Nanobody changes against a Candidatus Caldarchaeales nucleotidyl transferase domain protein

The target is the polymerase nucleotidyl transferase domain-containing protein from Candidatus Caldarchaeales, possibly one domain of it: MGVAEERKIMRKAAIESAVQAVGLIEKILGPVSAVVIGSYARGDFNQWSDVDLLVISPKFTKNPLNRFEQLIEVLKRYPSLEIIPLTPQDFQRQRKLKTPMAEEATRRGVVIRDELNIFS

The binder is a nanobody, and residues in both chains are numbered sequentially as shown; its starting sequence is: QVQLVESGGGLVQAGGSLRLSCTASGRTFIILAMAWFRQAPGKERDRVSAISRSGGRTWYHDSVKGRFTISRDNAKNTVYLQMNSLKPEDTAVYYCAASGGWHNIIRDEIHYWGQGTQVTVSS

In silico complex, binder last:
């Protein structure tokens, strides 16, 4: 009934949804690494917040726009999930440049899966 | 394939209002991140506003903040742009745009474009 308890339930539900989405992604792409970032990782989410999910797979095509088509079934099933699809090379580049996204993923991210051994 | 069809453009006096609509159709039943762009004669096409797949995130160009409101009705697969307090500077062809996610839209990585609808604001 309290606000703190409700927020814990809400965060748990968002993480469970991400876990289920990653399961479907694995059926499409095989092994992946995936981490929740953004407001649900930071804890400053509200009931309207989308779940930001970084997904790393060597099976994503070179052109980022085509990656959306690889994930159509996932996007249909999870309308509040915002997926950031990267190849391992894309993520390695962002990590080397210390971009805000890469820093958030490594420092504050909630690791959902790490089959590619990207998050120590 | 996704097809975007805009409507609601026209001629309006400065200070007036218009509401643009864009309906996504095609073989997919996917909910897309959506945006409105505009292109004035001799200018580049610029993003005016954007909305995430769920509607939980919105973005507005500084030149339209407080005057324009983006919204969506996912049951109708439709996005709207309510344009109030229109100025002659808002005269442009307005394009509906869509991508697979919010992060694509905010980087101007656009997968689908509409045909455009003319908005003309007279003084």
């Amino acid at each position: 009934m309290g606000v703190a308890e409700e927020r814990k339930i809400m965060r748990k539900a968002a993480i469970e949804s991400a876990v289920q989405a990653v399961g479907l992604i694995e059926k499409i792409l095989g092994p992946v690494s995936a981490v929740v970032i953004g407001s649900y990782a930071r804890g400053d989410f509200n009931q309207w917040s989308d779940v930001d999910l970084l997904v790393i797979s060597p099976k994503f095509t070179k052109n980022p726009l085509n990656r959306f088509e690889q994930l159509i079934e996932v996007l249909k099933r999870y309308p509040s999930l915002e997926i950031i699809p990267l190849t391992p090379q894309d993520f390695q580049r962002q990590r080397k440049l210390k971009t805000p996204m890469a820093e958030e993923a490594t420092r504050r991210g909630v690791v959902i899966r790490d089959e590619l051994n990207i998050f120590s | 394939q996704v097809q975007l069809v805009e409507s609601g453009g026209g001629l309006v006096q400065a200070g007036g209002s218009l509401r643009l609509s864009c309906t996504a159709s095609g073989r997919t039943f996917i909910i897309l991140a959506m945006a409105w762009f505009r292109q004035a004669p001799g200018k580049e096409r610029d993003r005016v506003s954007a909305i995430s797949r769920s509607g939980g995130r919105t973005w507005y160009h500084d030149s339209v903040k407080g005057r324009f409101t983006i919204s969506r009705d996912n049951a109708k697969n439709t996005v709207y742009l309510q344009m109030n307090s229109l100025k002659p500077e808002d005269t442009a062809v307005y394009y509906c745009a869509a991508s697979g996610g919010w992060h694509n839209i905010i980087r101007d990585e656009i997968h689908y474009w509409g045909q455009g609808t003319q908005v003309t604001v007279s003084s």

Every structure, contact and binding outcome on this page is computed, and none comes from an experiment.

When L32P/N104L is applied to the starting sequence, contact with the target should weaken sharply. In CDR1, Leu32 only grazes the target's Phe68, while Pro32 sits against Leu65 and Phe68. In CDR3, Asn104 has no lasting contact and Leu104 comes only near Gln94. The binder also shifts, and its Arg53 loses hydrogen bonds to the backbone of Leu75 and Tyr78. Losing those polar contacts may outweigh the small nonpolar gain, but the two changes are not separated. The starting sequence stays the parent.

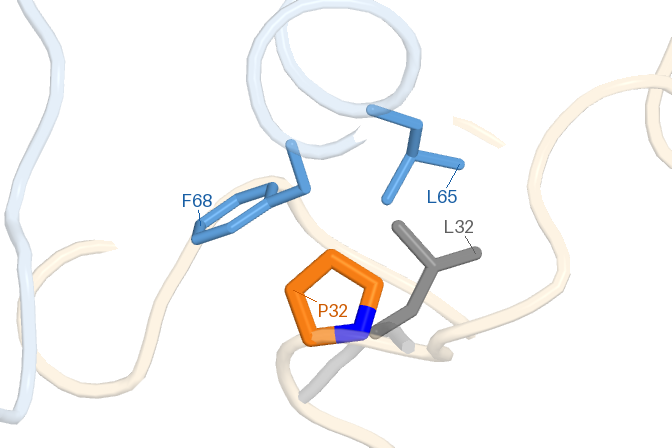
Close-up of L32P with the target's Leu65 and Phe68, the old binder laid onto the new pose; old side chain gray, new one orange, target residues blue. Here and below, any dashes link polar atoms that lie close in one sampled model; the text goes by what most predictions agree on, which may be fewer bonds.

Binding of the target by this binder after L32Y/S52N is predicted to improve. Leu32 makes only slight contact with the target's Phe68, whereas Tyr32 hydrogen-bonds to Glu69. In CDR2, Ser52 lies near Asp50 and Glu82 without a firm contact, and Asn52 hydrogen-bonds to both. Polar side chains plausibly suit this acidic part of the target better, though the pair is only tested together. Both changes are carried forward into the new parent sequence.

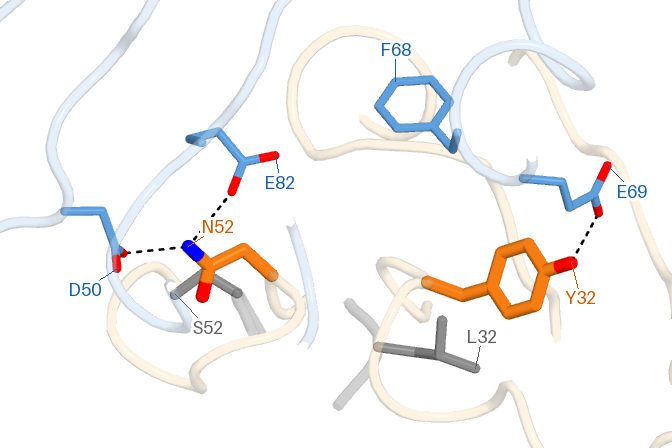
Close-up of S52N and L32Y with the target's Asp50, Phe68, Glu69 and Glu82.

N52R/R57Y appears to impair predicted binding to the target badly. Both positions are in CDR2. Asn52 gives up its hydrogen bonds to Asp50 and Glu82, and Arg52 forms salt bridges with Asp50 and Asp52 instead. Arg57, which had the salt bridge with Asp52, becomes a tyrosine that just reaches Asp50. The binder moves, and Tyr32 loses its hydrogen bond to Glu69. Matching charge at position 52 is apparently not enough when other contacts are disturbed. The parent sequence is unchanged.

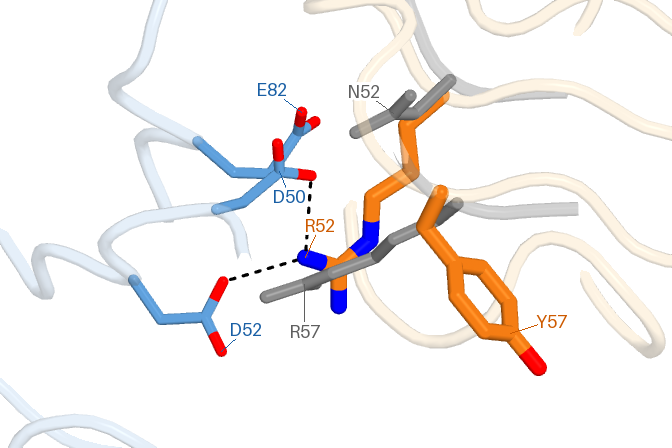
Close-up of N52R and R57Y with the target's Asp50, Asp52 and Glu82.

S54Y/G56F in the binder is likely a much poorer binder than the parent sequence. Ser54 in CDR2 hydrogen-bonds to the target's Asp50, and nearby Gly56 lies close to Trp48 and Asp50. The model cannot place the changed binder reliably, so the new contacts cannot be read. One possible reason is crowding, since two small residues become large aromatic ones at once. Neither change is kept.

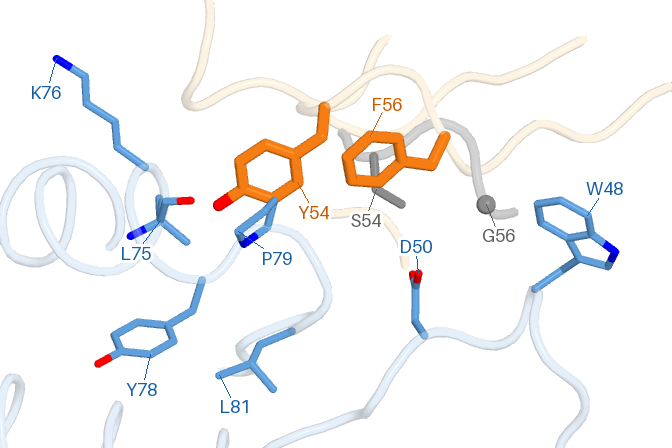
Close-up of S54Y and G56F with the target's Trp48, Asp50, Leu75, Lys76, Tyr78, Pro79 and Leu81.

Against the parent sequence, R57N/I110F likely loses on binding, and by a wide margin. Arg57 holds a salt bridge with the target's Asp52; Asn57 merely approaches Asp50. In CDR3, Ile110 sits at the edge of Leu65, and Phe110 makes no lasting contact. Asn52 also loses its hydrogen bond to Glu82. Asparagine is uncharged and cannot replace the salt bridge, which probably contributes, although I110F may share the blame. The parent sequence stands.

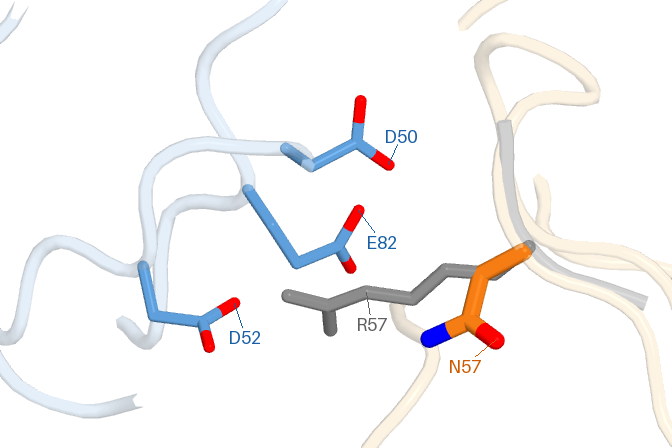
Close-up of R57N with the target's Asp50, Asp52 and Glu82.

When D108N/H111L is applied, contact with the target is predicted to strengthen. Both positions are in CDR3. Residue 108 has no lasting target contact as either aspartate or asparagine. His111 rests against the target's Leu65, and Leu111 does the same. The contact list therefore does not explain the gain, though a fully nonpolar side chain may suit Leu65 better than histidine. Both changes join the parent sequence.

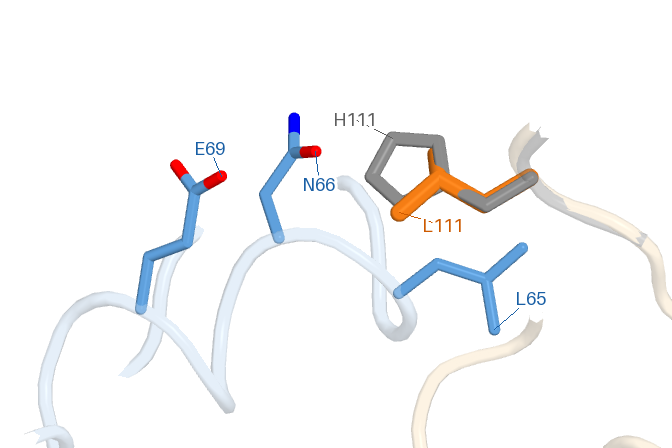
Close-up of H111L with the target's Leu65, Asn66 and Glu69.

Binding of the target by this binder after W102G/L111A is predicted to deteriorate severely. In CDR3, Trp102 hydrogen-bonds to the target's Glu82 through its own backbone and lays its side chain against the same residue. Gly102 keeps only faint contact with Phe68 and Glu82. Leu111 presses on Leu65, but Ala111 only brushes it. Arg53 also loses its hydrogen bond to the backbone of Tyr78. Both changes remove side-chain bulk, a likely cause of the thinner interface. The parent sequence remains as it was.

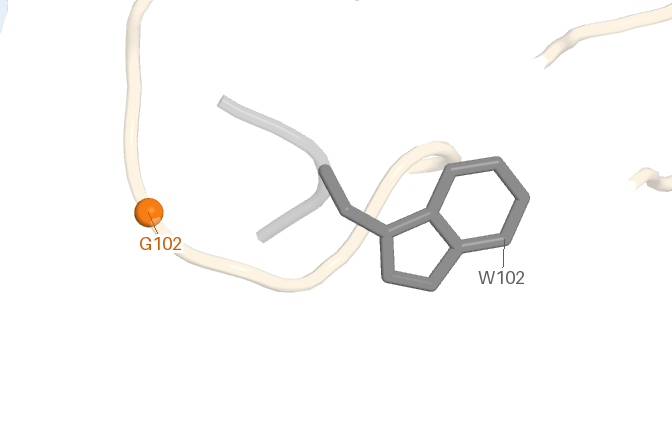
Close-up of W102G, the old binder laid onto the new pose, with no target residue close enough to be drawn.

Y32F/R53L appears to impair predicted binding to the target strongly. Tyr32 trades its hydrogen bond to Glu69 for contact between Phe32 and Leu65. Arg53, in CDR2, hydrogen-bonds to the backbone of Leu75, Tyr78 and Leu81, and Leu53 only lies against Phe68 and Leu75. The binder's Arg27 gains a salt bridge with Glu69, but Ser54 loses its hydrogen bond to Asp50. Both new side chains lack the polar group they replace, which may be why the added nonpolar contact does not compensate. Neither is carried forward.

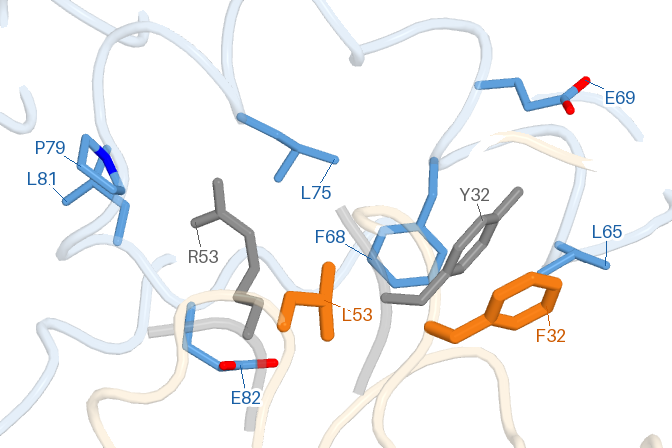
Close-up of R53L and Y32F with the target's Leu65, Phe68, Glu69, Leu75, Pro79, Leu81 and Glu82.

G100D/L111D in the binder is likely a far poorer binder than the parent sequence. In CDR3, Gly100 lies near the target's Leu65 and Phe68, and Leu111 rests on Leu65. With two aspartates, the model gives no trustworthy placement, so there are no new contacts to interpret. Negative charge is a poor match for nonpolar Leu65 and Phe68, a reasonable inference for the pair but not for either change alone. The parent sequence is kept.

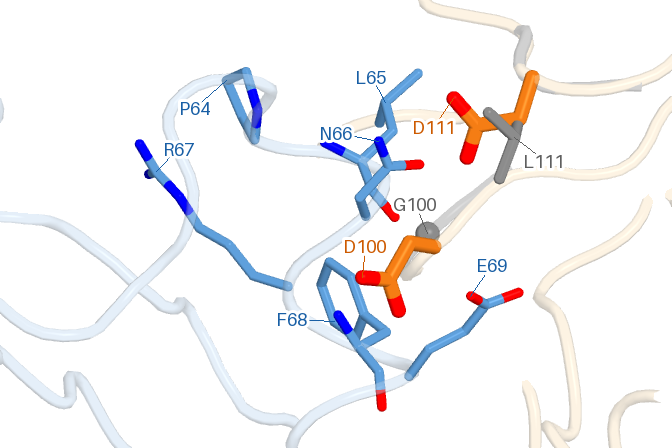
Close-up of G100D and L111D, the variant laid onto the earlier design's pose, with the target's Pro64, Leu65, Asn66, Arg67, Phe68 and Glu69.

Against the parent sequence, I31K/R53S likely loses on binding by a large margin. In CDR1, Ile31 nestles among the target's Phe68, Glu69, Ile72 and Leu75. Arg53 supplies the hydrogen bonds to the backbone of Leu75, Tyr78 and Leu81. The new binding pose is too uncertain to read. A charged lysine probably fits the mostly nonpolar surroundings of position 31 poorly, while the shorter serine may not reach Arg53's partners. Both changes are dropped.

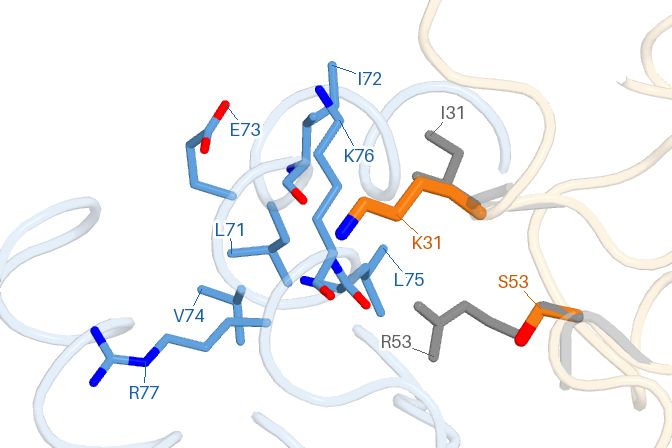
Close-up of I31K and R53S, the variant laid onto the earlier design's pose, with the target's Leu71, Ile72, Glu73, Val74, Leu75, Lys76 and Arg77.

When R57I/G101S is applied, contact with the target should weaken greatly, by prediction. Arg57 has its salt bridge with the target's Asp52, and Gly101, in CDR3, lies near Phe68 and Glu82. The changed binder has no dependable placement. Isoleucine carries no charge to pair with Asp52, a likely part of the problem, but the effect of G101S cannot be separated. The parent sequence does not change.

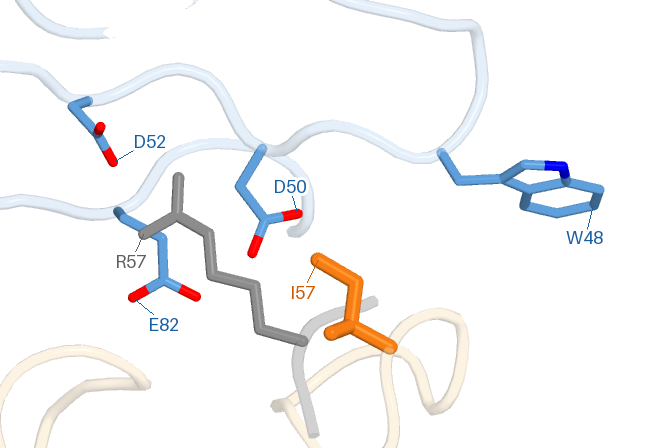
Close-up of R57I with the target's Trp48, Asp50, Asp52 and Glu82.

Binding of the target by this binder after Y32D/S54G is predicted to deteriorate heavily. The parent sequence uses Tyr32 to hydrogen-bond to Glu69 and Ser54 to hydrogen-bond to Asp50. The new pose is unreliable, so the fate of these contacts is unclear. Asp32 would bring negative charge toward the negative Glu69, and Gly54 has no side chain to offer Asp50; either could hurt. Neither change is retained.

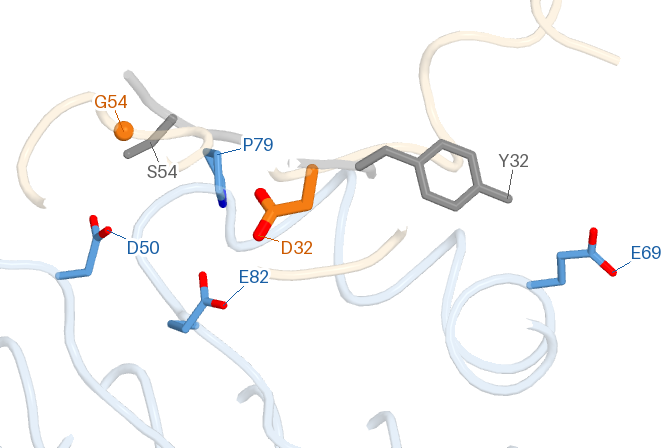
Close-up of Y32D and S54G with the target's Asp50, Glu69, Pro79 and Glu82.

S54Y/N104I appears to impair predicted binding to the target by a wide margin. Ser54's hydrogen bond to Asp50 gives way to contact between Tyr54 and Pro79. In CDR3, Asn104 rests on Leu65, and Ile104 covers both Leu65 and Phe68. The added nonpolar contact evidently does not rescue the design, and the lost polar contact with Asp50 is a plausible reason. The parent sequence is still the one to beat.

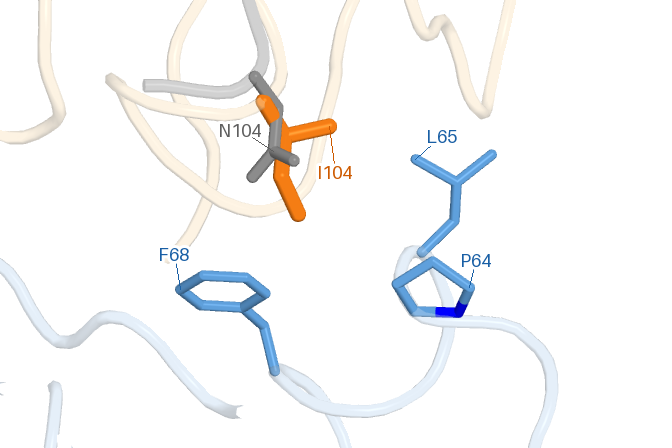
Close-up of N104I with the target's Pro64, Leu65 and Phe68.

Y32G/R53N in the binder is likely a much poorer binder than the parent sequence. Gly32 has no lasting target contact, so the hydrogen bond from Tyr32 to Glu69 is gone. Asn53 comes only loosely near Pro79 and Glu82, losing Arg53's hydrogen bonds to the backbone of Leu75, Tyr78 and Leu81. Asparagine is polar but shorter than arginine, which may explain the lost reach. The parent sequence carries on.

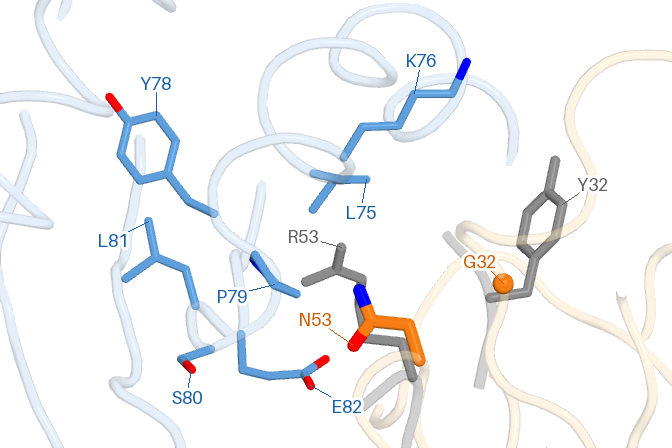
Close-up of R53N and Y32G with the target's Leu75, Lys76, Tyr78, Pro79, Ser80, Leu81 and Glu82.

Against the parent sequence, R27F/G56A likely wins on binding. In CDR1, residue 27 has no lasting target contact as arginine or phenylalanine. In CDR2, Gly56 lies near the target's Asp50, and Ala56 lies near both Trp48 and Asp50. Ile31 even loses its contact with Glu69. These contacts do not account for the gain, and the two changes are not tested apart. Both enter the parent sequence.

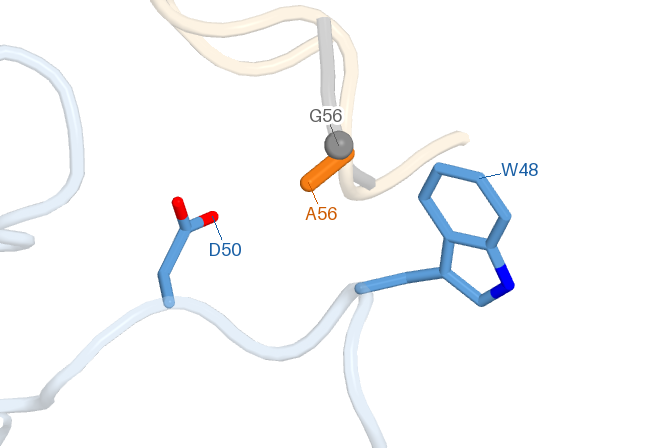
Close-up of G56A with the target's Trp48 and Asp50.

When G101N/L111Y is applied, contact with the target is predicted to weaken. Asn101 reaches Phe68 and hydrogen-bonds to the backbone of Ile83, where Gly101 had only light contact with Phe68 and Glu82. Tyr111 touches Phe68 as well as Leu65. Meanwhile Trp102's side chain leaves Glu82 and Asn104 leaves Leu65. The losses nearby may cancel the gains, so new contacts alone do not guarantee a better design. These changes are not kept.

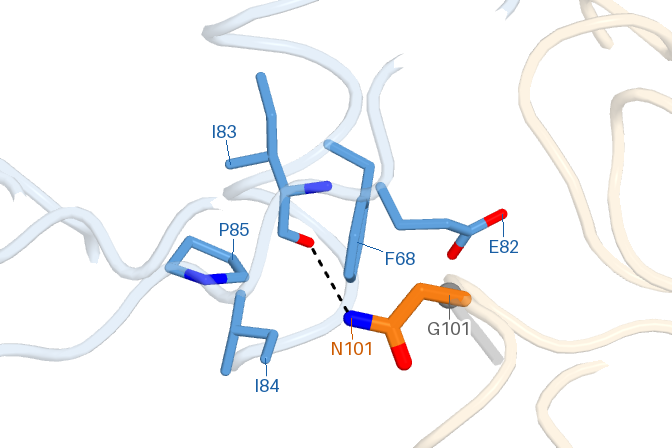
Close-up of G101N with the target's Phe68, Glu82, Ile83, Ile84 and Pro85.

The overall best is therefore the design with R27F/G56A, which also carries L32Y/S52N and D108N/H111L. It is predicted to bind far better than the starting sequence, and its modelled interface is confident: QVQLVESGGGLVQAGGSLRLSCTASGFTFIIYAMAWFRQAPGKERDRVSAINRSGARTWYHDSVKGRFTISRDNAKNTVYLQMNSLKPEDTAVYYCAASGGWHNIIRNEILYWGQGTQVTVSS

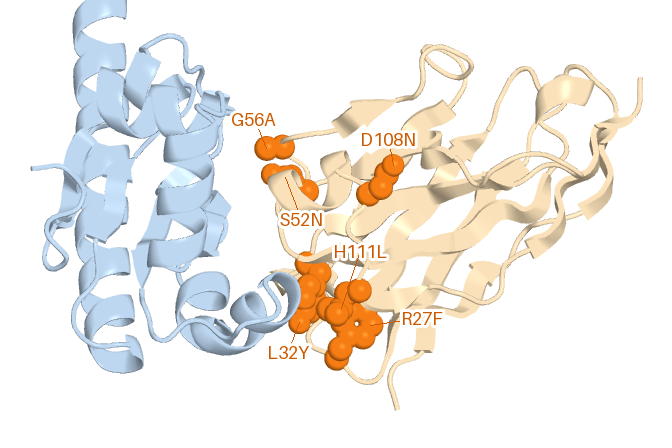
The whole final complex, with the target in pale blue, the binder in pale orange, and the side chains that differ from the start as orange spheres.

For this target, the predictions favor a binder that combines polar or positive CDR2 side chains with nonpolar contacts from CDR1 and CDR3. Arg57 pairs with Asp52, and Tyr, Asn and Ile there all appear in losing designs. Arg53 serves the backbone of Leu75, Tyr78 and Leu81, and Leu, Ser and Asn fare no better in its place. Ser54 and Asn52 suit the acidic Asp50, with Asn52 also reaching Glu82. Position 54 does poorly as Tyr or Gly, and Arg52 fails despite its new salt bridges. At position 56, small residues look safer than Phe.

In CDR1, Tyr32 is favored for its hydrogen bond to Glu69, and Ile31 for its fit against Phe68, Ile72 and Leu75. In CDR3, Leu111 suits Leu65 better than the Ala, Asp or Tyr tried there, and Trp102 is worth keeping beside Glu82. His103 rests on Ile84 but is never varied. The things to avoid are negative charge near Glu69 and Leu65, lysine at position 31, and nonpolar replacements for the CDR2 arginines. All these lessons come from paired changes, so each position's own share remains uncertain.